# Substitutions in a nanobody designed against head closure Hc1

Target, head closure Hc1: MAKYDYAGAEKRARKQIDRYGTKYEGVRPAYVYRDESGKEVKVPQGTVSAVGLPVDFGFAEYQNLGVSVGDVKFICYSDDVLKVGDRFTLLGKTFRIKDPRPVAPGGSTIVYRCHMTGV

Starting nanobody, numbered sequentially along the chain: EVQLVESGGGLVQAGDSLRLSCTASGRTLDGYKVAWFRQAPGKEREFVSVIVVAFDITDYADSVRGRFSISADSAKNTVYLQMNSLKPEDTAVYYCAVGPLVTGRGYFNREAYDHWGQGTQVTVSS

The two are predicted to dock like this:
């Protein structure tokens, strides 16, 4: 198997995303959890950002990922680590990340193919 | 104004191959999704295959997976459908369609496409 150029692949993918996409500012909702000692911790609402674009899912993805009508794939990259529940306004609608689906061949560099569902 | 022109249809025998072409004018295809649909007499137009050149995405209906292959030549603004191992059930008018990358309806839904070609007839005899 020929050695795959992960740095080159990242650069090419980001170039395509830059060409067709735009920057989005998103919201990480506030939440409350209990730490290991049982103490309640409140995490305030935050912001996240990504450069990307929404695209439609294909037939196989509908069958394999539990995609609902109205869901979109958000192809993006980010300096943030995108998480389930992060919200972005795409196509004039608020979506949340149901599954970030990062692409990290060889452990370096992340583009995402997020499964986005309506809020 | 976008125009799509299909070519490559014809009459062939079962087991033969054909290659359909869809050439676009008025719009470069690499920023869009491009699909093939087909319509047999008395039936609704059904999804066959899709390509999104920008992200190397291809997909196929189950009835053609493994037999048909979609590809593109961006320099010629043309999308191809290579149809191998043709069966009489593949007889239909084949339509090329182009649409925006996202509609929320999936690549296989005909409502995801806003421009259509005139169609090219493929007839597969026993």
């Amino acid at each position: 198997m020929a050695k795959y150029d992960y740095a080159g692949a990242e650069k090419r993918a980001r170039k395509q995303i830059d060409r067709y996409g735009t920057k989005y500012e998103g919201v990480r909702p506030a939440y409350v959890y209990r730490d290991e000692s049982g103490k309640e911790v409140k995490v305030p609402q935050g912001t996240v950002s990504a450069v990307g674009l929404p695209v439609d899912f294909g037939f196989a993805e509908y069958q394999n990922l539990g995609v609902s009508v109205g869901d979109v794939k958000f192809i993006c990259y980010s300096d943030d680590v995108l998480k389930v529940g992060d919200r972005f306004t795409l196509l004039g609608k608020t979506f949340r990340i149901k599954d970030p689906r990062p692409v990290a061949p060889g452990g370096s560099t992340i583009v995402y193919r997020c499964h986005m569902t309506g809020v | 104004e976008v125009q799509l022109v299909e070519s490559g249809g014809g009459l062939v025998q079962a087991g033969d191959s054909l290659r359909l072409s869809c050439t676009a004018s008025g719009r470069t295809l690499d920023g869009y999704k491009v699909a093939w649909f087909r319509q047999a007499p008395g039936k609704e137009r059904e999804f066959v295959s899709v390509i999104v050149v920008a992200f190397d995405i291809t997909d196929y209906a189950d009835s053609v997976r493994g037999r048909f292959s979609i590809s593109a030549d961006s320099a010629k603004n043309t999308v191809y459908l290579q149809m191998n191992s043709l069966k009489p059930e593949d007889t239909a008018v084949y339509y090329c369609a182009v649409g925006p990358l996202v509609t929320g309806r999936g690549y296989f839904n005909r409502e995801a496409y806003d421009h259509w070609g005139q169609g090219t007839q493929v007839t597969v005899s026993s």

All structures and binding outcomes described here were computed rather than measured.

## 1. F108L

Binder F108, in CDR3, lay against target G58, F59 and Y62, where a loop enters a helix. The F108L variant was predicted to bind more weakly. It could not be placed reliably on the target, suggesting that leucine was a poor substitute for the broad aromatic ring.

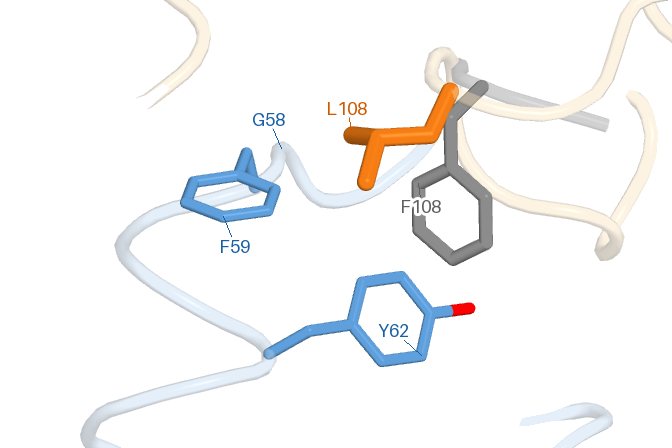
F108L beside target G58, F59 and Y62, with the old side chain gray, the new one orange and target residues blue. Throughout, dashed lines are the polar contacts of just the one model drawn; the discussion ignores those that don't recur across predictions.

## 2. K33E, F55N, I57Y and Y107F

Binder K33 (CDR1) formed a salt bridge with target D56, and binder F55 (CDR2) rested on target Q16, Y20, L53 and I75. Binder I57 had no persistent contact, while Y107 (CDR3) lay along target D56–G58, hydrogen-bonding to the backbone. Given these four substitutions, the binder was expected to bind far worse. No dependable pose emerged. Placing a negative charge near target D56 and removing a nonpolar ring were plausible causes, but neither was isolated.

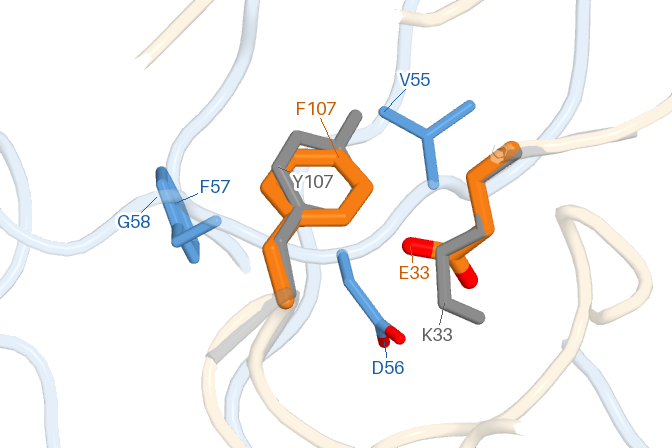
Y107F and K33E near target V55–G58, with the variant laid onto the parent's pose.

## 3. R105L

The binder was altered by R105L, replacing a CDR3 arginine that only grazed target D56 and Y62. Its predicted grip tightened, and this variant became the parent sequence. Leucine brushed the same residues and also target V69. Such light contacts hardly explained the gain, although a compact nonpolar group may have suited the neighboring tyrosine and valine.

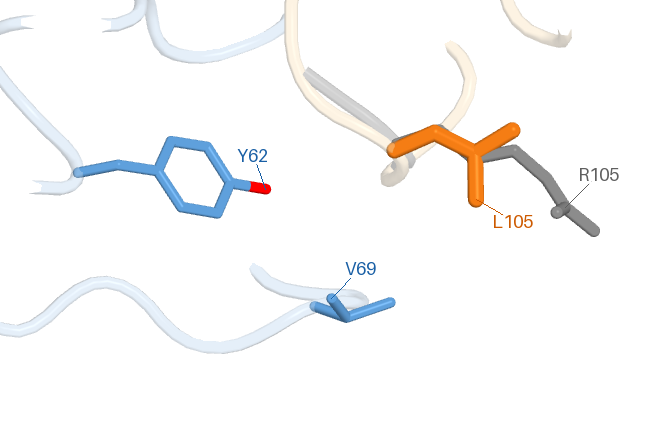
R105L near target Y62 and V69.

## 4. F108E

F108E replaced the binder ring covering target G58, F59 and Y62 with an acid. After this substitution, the binder was predicted to bind more loosely. Glutamate retained contact only with target F59, and binder D59 lost its hydrogen bond to that residue's backbone. A charged group probably matched this aromatic surface poorly.

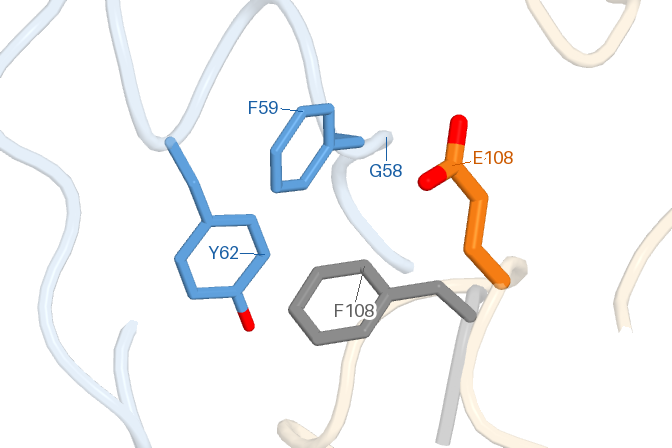
F108E beside target G58, F59 and Y62.

## 5. F55Y

The F55Y variant added a hydroxyl to the CDR2 ring, which in the parent sequence touched target Q16, I17, Y20, L53 and I75. It was the weaker binder in the prediction. Tyrosine kept only target L53, and the hydrogen bond from binder D59 to the target F59 backbone disappeared. The largely nonpolar site may have offered the hydroxyl neither room nor a partner.

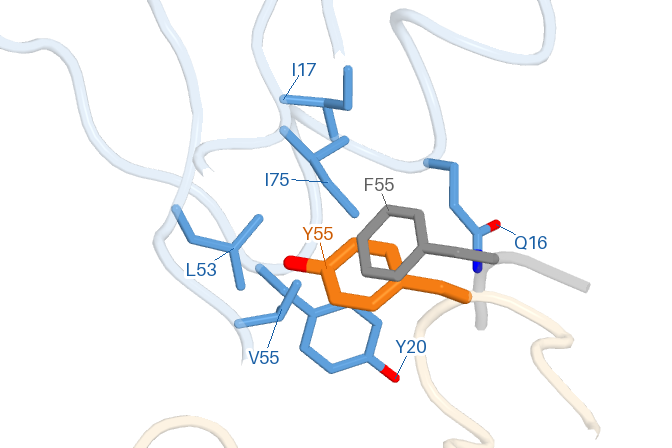
F55Y among target Q16, I17, Y20, L53, V55 and I75.

## 6. A54K, L101G, L105V and Y107R

Binder A54 (CDR2) touched target Y20 and hydrogen-bonded through its backbone to target Q16. In CDR3, L101 paired with the target D56 backbone, L105 made glancing contacts, and Y107 lay along target D56–G58. Relative to the parent sequence, the four substitutions greatly weakened the predicted association. The complex could not be modelled with confidence. Crowding by lysine or added flexibility from glycine could have contributed, but the effects were inseparable.

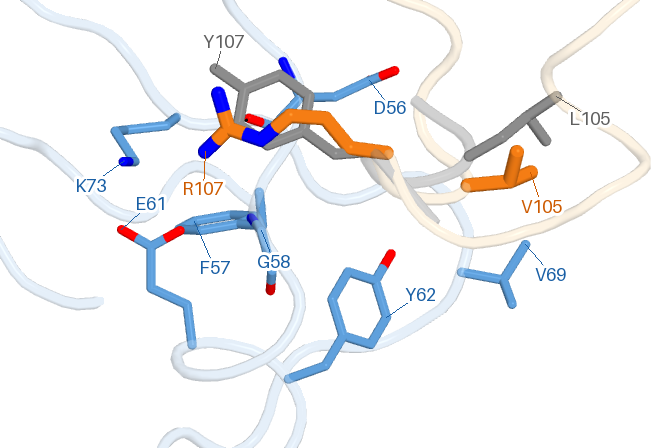
Y107R and L105V near target D56–G58, E61, Y62, V69 and K73.

## 7. Y107S

Binder Y107 covered target D56–G58, with hydrogen bonds from its side chain to the D56 backbone and from its own backbone to that of target F57. Predicted binding improved with Y107S, which was carried forward. Serine gave up the ring contacts but kept the backbone pairing, and its hydroxyl also bonded to the target F57 backbone. A short polar side chain apparently complemented this loop better than a large ring.

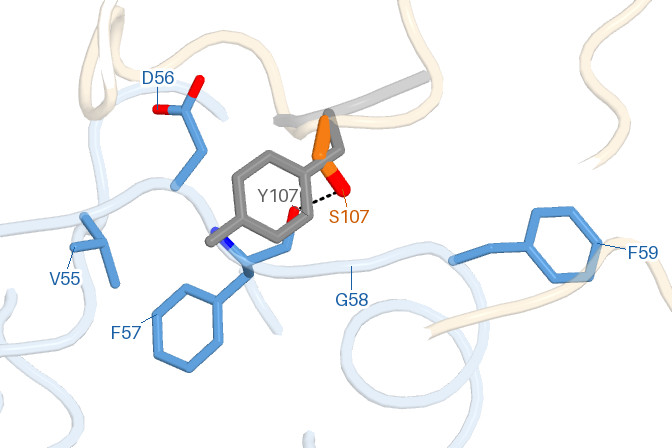
Y107S beside target V55–F59.

## 8. G31I

Binder G31, in CDR1, made only marginal contact with target Y20. Given G31I, the binder was expected to bind about as well as before, and the parent sequence was retained. Isoleucine settled against target Y20, but the added contact brought no evident benefit.

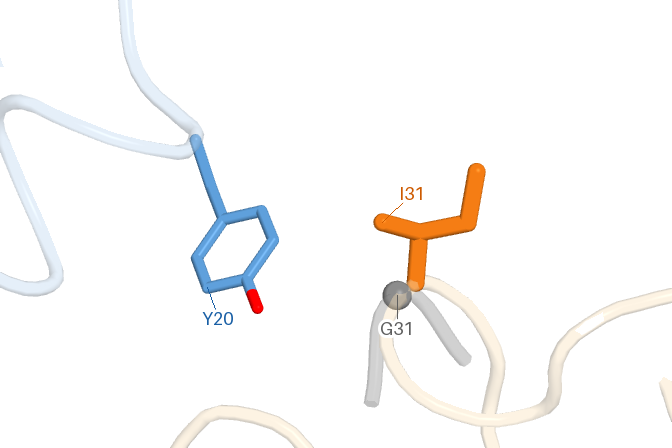
G31I beside target Y20.

## 9. A54G, I57T, L105N and F108M

Binder A54 contacted target Q16 and Y20, and binder F108 covered target G58, F59 and Y62. Binder I57 skimmed target K73 and I75, while L105 skimmed target D56, Y62 and V69. The four substitutions together loosened the computed grip. Glycine kept the hydrogen bond to target Q16 but lost Y20, and threonine, asparagine and methionine lost target I75, V69 and G58, respectively. These small losses of nonpolar contact may have added up.

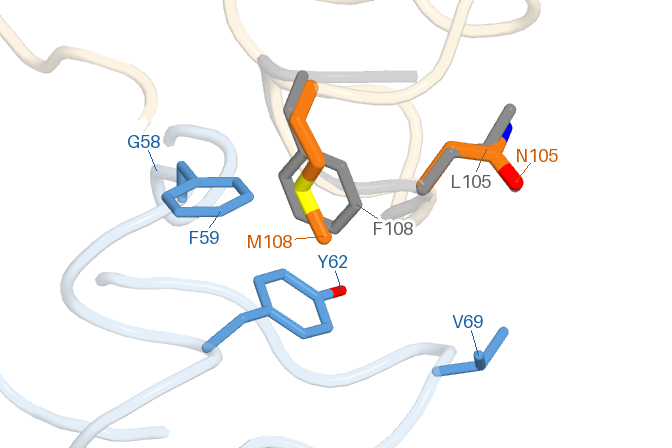
F108M and L105N near target G58, F59, Y62 and V69.

## 10. T103F

Binder T103, in CDR3, hydrogen-bonded to target D56 through both its backbone and its hydroxyl. After T103F, the binder was predicted to bind far more loosely. Only the backbone bond survived, and neighboring binder V102 lost contact with target V72. Phenylalanine could not donate a side-chain hydrogen bond to the aspartate, and its bulk may have shifted the loop.

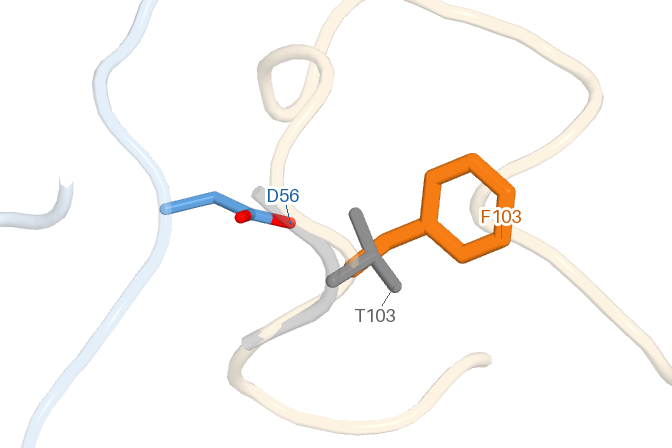
T103F beside target D56.

## 11. I57E, D59F, V102A and N109S

In CDR2, binder I57 lightly touched target K73 and I75, while D59 lay against target G58 and F59 and hydrogen-bonded to the backbone of target F59 and A60. In CDR3, V102 rested on target P54, V55, V72 and L91, and N109 had no lasting contact. The variant carrying all four substitutions was the stronger predicted binder and became the parent sequence.

Binder E57 formed a salt bridge with target K73, despite lying near the like-charged target E61. Binder F59 gave up the hydrogen bonds and lay on target G58 and E61. Binder A102 kept the valine's contacts except target V72, and S109 remained uninvolved. The salt bridge and new ring plausibly helped, but no substitution could be credited individually.

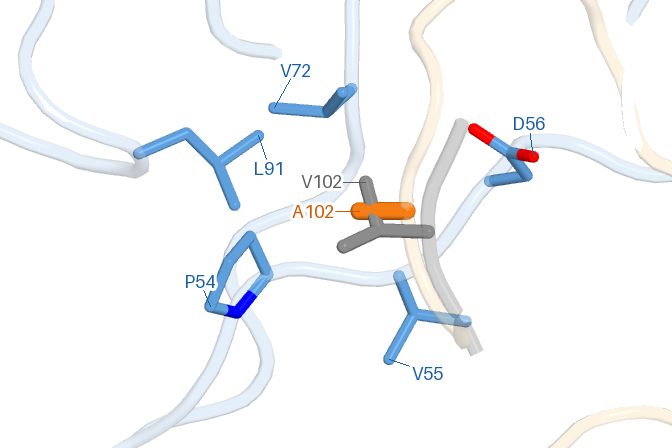
V102A among target P54, V55, D56, V72 and L91.

## 12. A54L, G104L, S107L and F108Y

Binder A54 contacted target Q16 and Y20, and the backbone of binder G104 hydrogen-bonded to target D56 and G70. Binder S107 bonded to target F57, and F108 covered target G58, F59 and Y62. Relative to the parent sequence, these enlargements sharply weakened the modelled association.

Binder L104 reached target V72, L91 and F95, but the bond to G70 was lost. Binder L54 and L107 traded hydrogen bonds for nonpolar contact, and Y108 touched only target F59, bonding to its backbone. Elsewhere, binder L101 gained target V55, but binder D30 lost its salt bridge to target R19 and binder F55 left target Q16 and L53. The combined bulk probably displaced the binder.

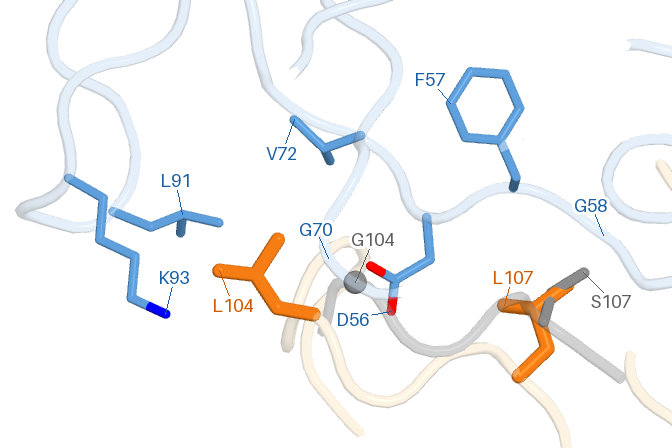
G104L and S107L near target D56–G58, G70, V72, L91 and K93.

## 13. G31I

G31I was tested again in the updated parent sequence, where binder G31 still only grazed target Y20. Predicted binding was essentially unchanged, and the substitution was not kept. Isoleucine again leaned on the tyrosine, a contact that appeared dispensable in both backgrounds.

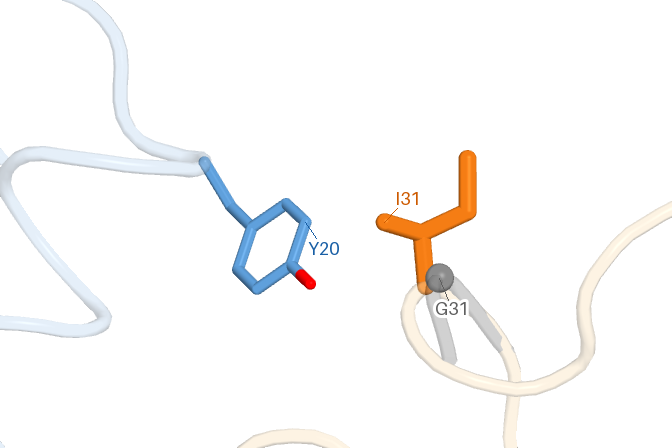
G31I next to target Y20.

## 14. R110P

Binder R110, in CDR3, had no sustained contact with the target. Given R110P, the binder was expected to bind much as before, so the parent sequence stood. Proline also stayed clear of the target, and its rigid backbone was apparently tolerated.

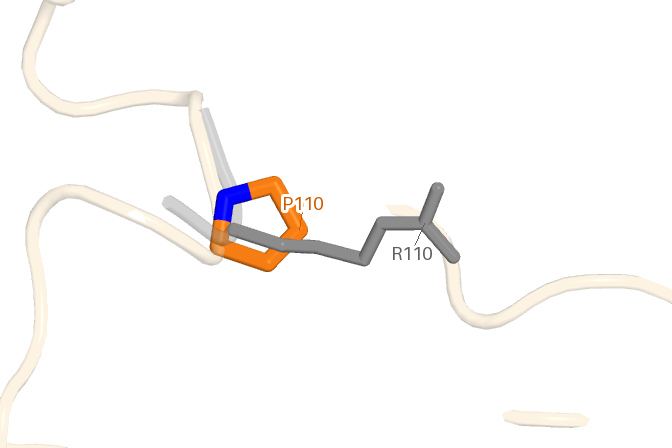
R110P, with no target residue close enough to be drawn.

## 15. F108V

The binder was altered by F108V, at the ring spanning target G58, F59 and Y62. Its predicted grip loosened greatly. Valine touched only target F59 and was probably too short to span the patch.

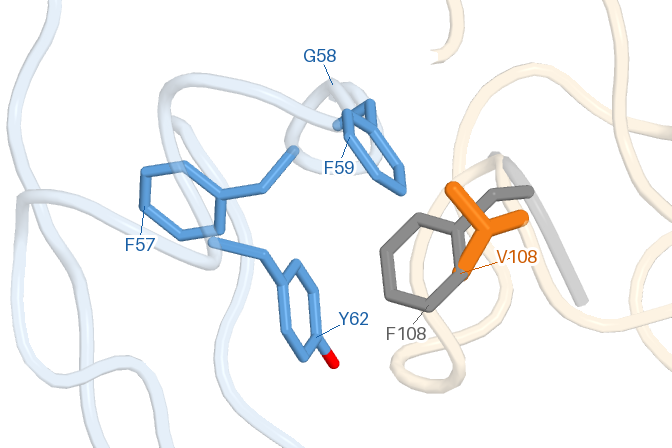
F108V near target F57–F59 and Y62.

## 16. D30E, F55L, F59L and F108I

Binder D30 (CDR1) formed a salt bridge with target R19 and both touched and hydrogen-bonded to target Y20. Binder F55 lay on target Q16 and L53, binder F59 on target G58 and E61, and binder F108 on target G58, F59 and Y62. After the four substitutions, the binder was predicted to bind much more loosely.

Binder E30 kept target Y20 but lost the salt bridge. Binder L55 shifted to target I75, L59 to target G58 and F59, and I108 held only target F59. Binder A102 also lost target L91, while E57 no longer lay near target E61. The decline matched earlier replacements of binder F55 and F108, though their shares were unresolved.

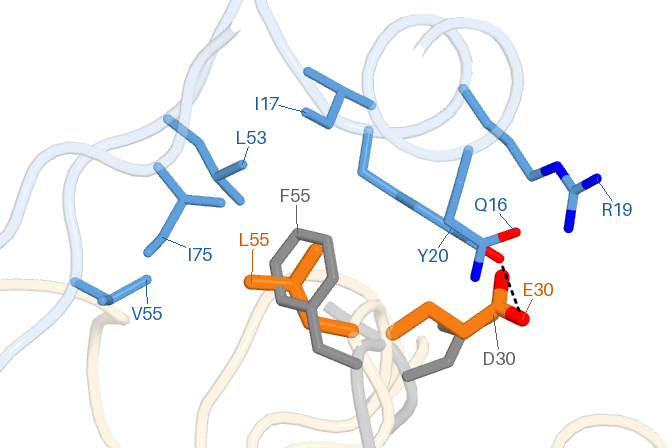
F55L and D30E near target Q16, I17, R19, Y20, L53, V55 and I75.

## 17. G31R

The G31R variant put a long, charged side chain where the binder's glycine just brushed target Y20. It was predicted to be neither appreciably stronger nor weaker, and was not carried forward. Arginine lay on target Y20 and hydrogen-bonded to the target R19 backbone. As with isoleucine, extra contact here seemed to matter little.

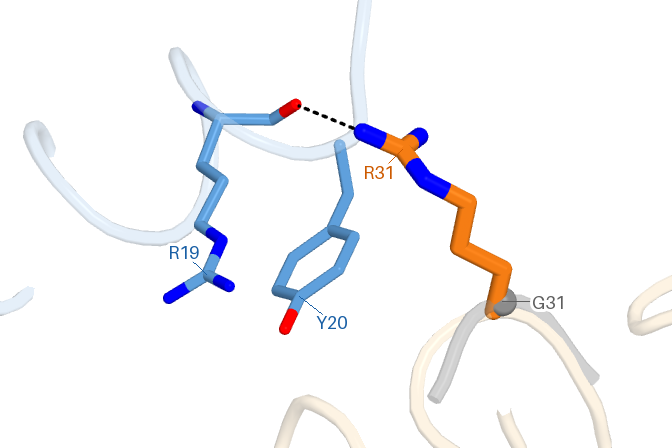
G31R beside target R19 and Y20.

## 18. G104D

Binder G104 hydrogen-bonded through its backbone to target D56 and G70. Relative to the parent sequence, G104D greatly weakened the predicted association. No reliable pose was obtained. Together with the G104L-containing variant, this suggested little room for a side chain, and the nearby target D56 may also have repelled the new acid.

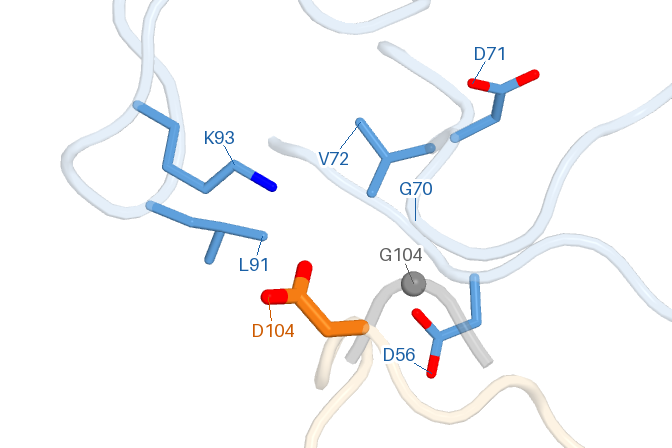
G104D near target D56, G70–V72, L91 and K93.

## Final design and target preferences

The best design was variant 11, which carried I57E, D59F, V102A, R105L, Y107S and N109S. It had a confidently modelled interface and was predicted to bind far better than the starting nanobody.

Final sequence: EVQLVESGGGLVQAGDSLRLSCTASGRTLDGYKVAWFRQAPGKEREFVSVIVVAFDETFYADSVRGRFSISADSAKNTVYLQMNSLKPEDTAVYYCAVGPLATGLGSFSREAYDHWGQGTQVTVSS

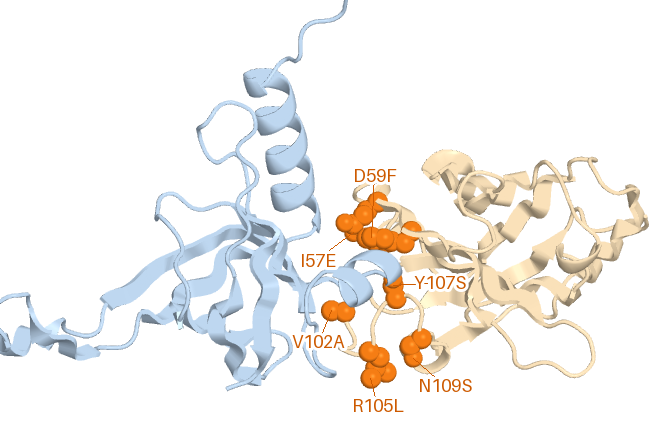
The final complex, with the target pale blue, the binder pale orange and side chains differing from the start as orange spheres.

The predictions favored a CDR3 that hydrogen-bonded closely to the target loop at D56 and F57. This meant a small hydroxyl-bearing residue at binder 103, glycine at 104 and serine at 107, supported by the L101 backbone and a salt bridge from K33. They also favored phenylalanine at binder 108, over target G58, F59 and Y62, and at binder 55, near target Q16 and L53. Every variant that replaced either ring had weaker predicted binding.

Around this core, leucine was preferred to arginine at binder 105. Binder E57 opposite target K73, binder F59 on target G58 and E61, and binder A102 on the nonpolar target P54, V55 and L91 were favored as a group. Binder D30 and A54 engaged the target helix spanning Q16–Y20, but were never varied alone. Positions 31 and 110 tolerated the substitutions tried without gain. The predictions argued against bulk at binder 103, a side chain at 104, and trading the loop's hydrogen bonds for additional nonpolar contact.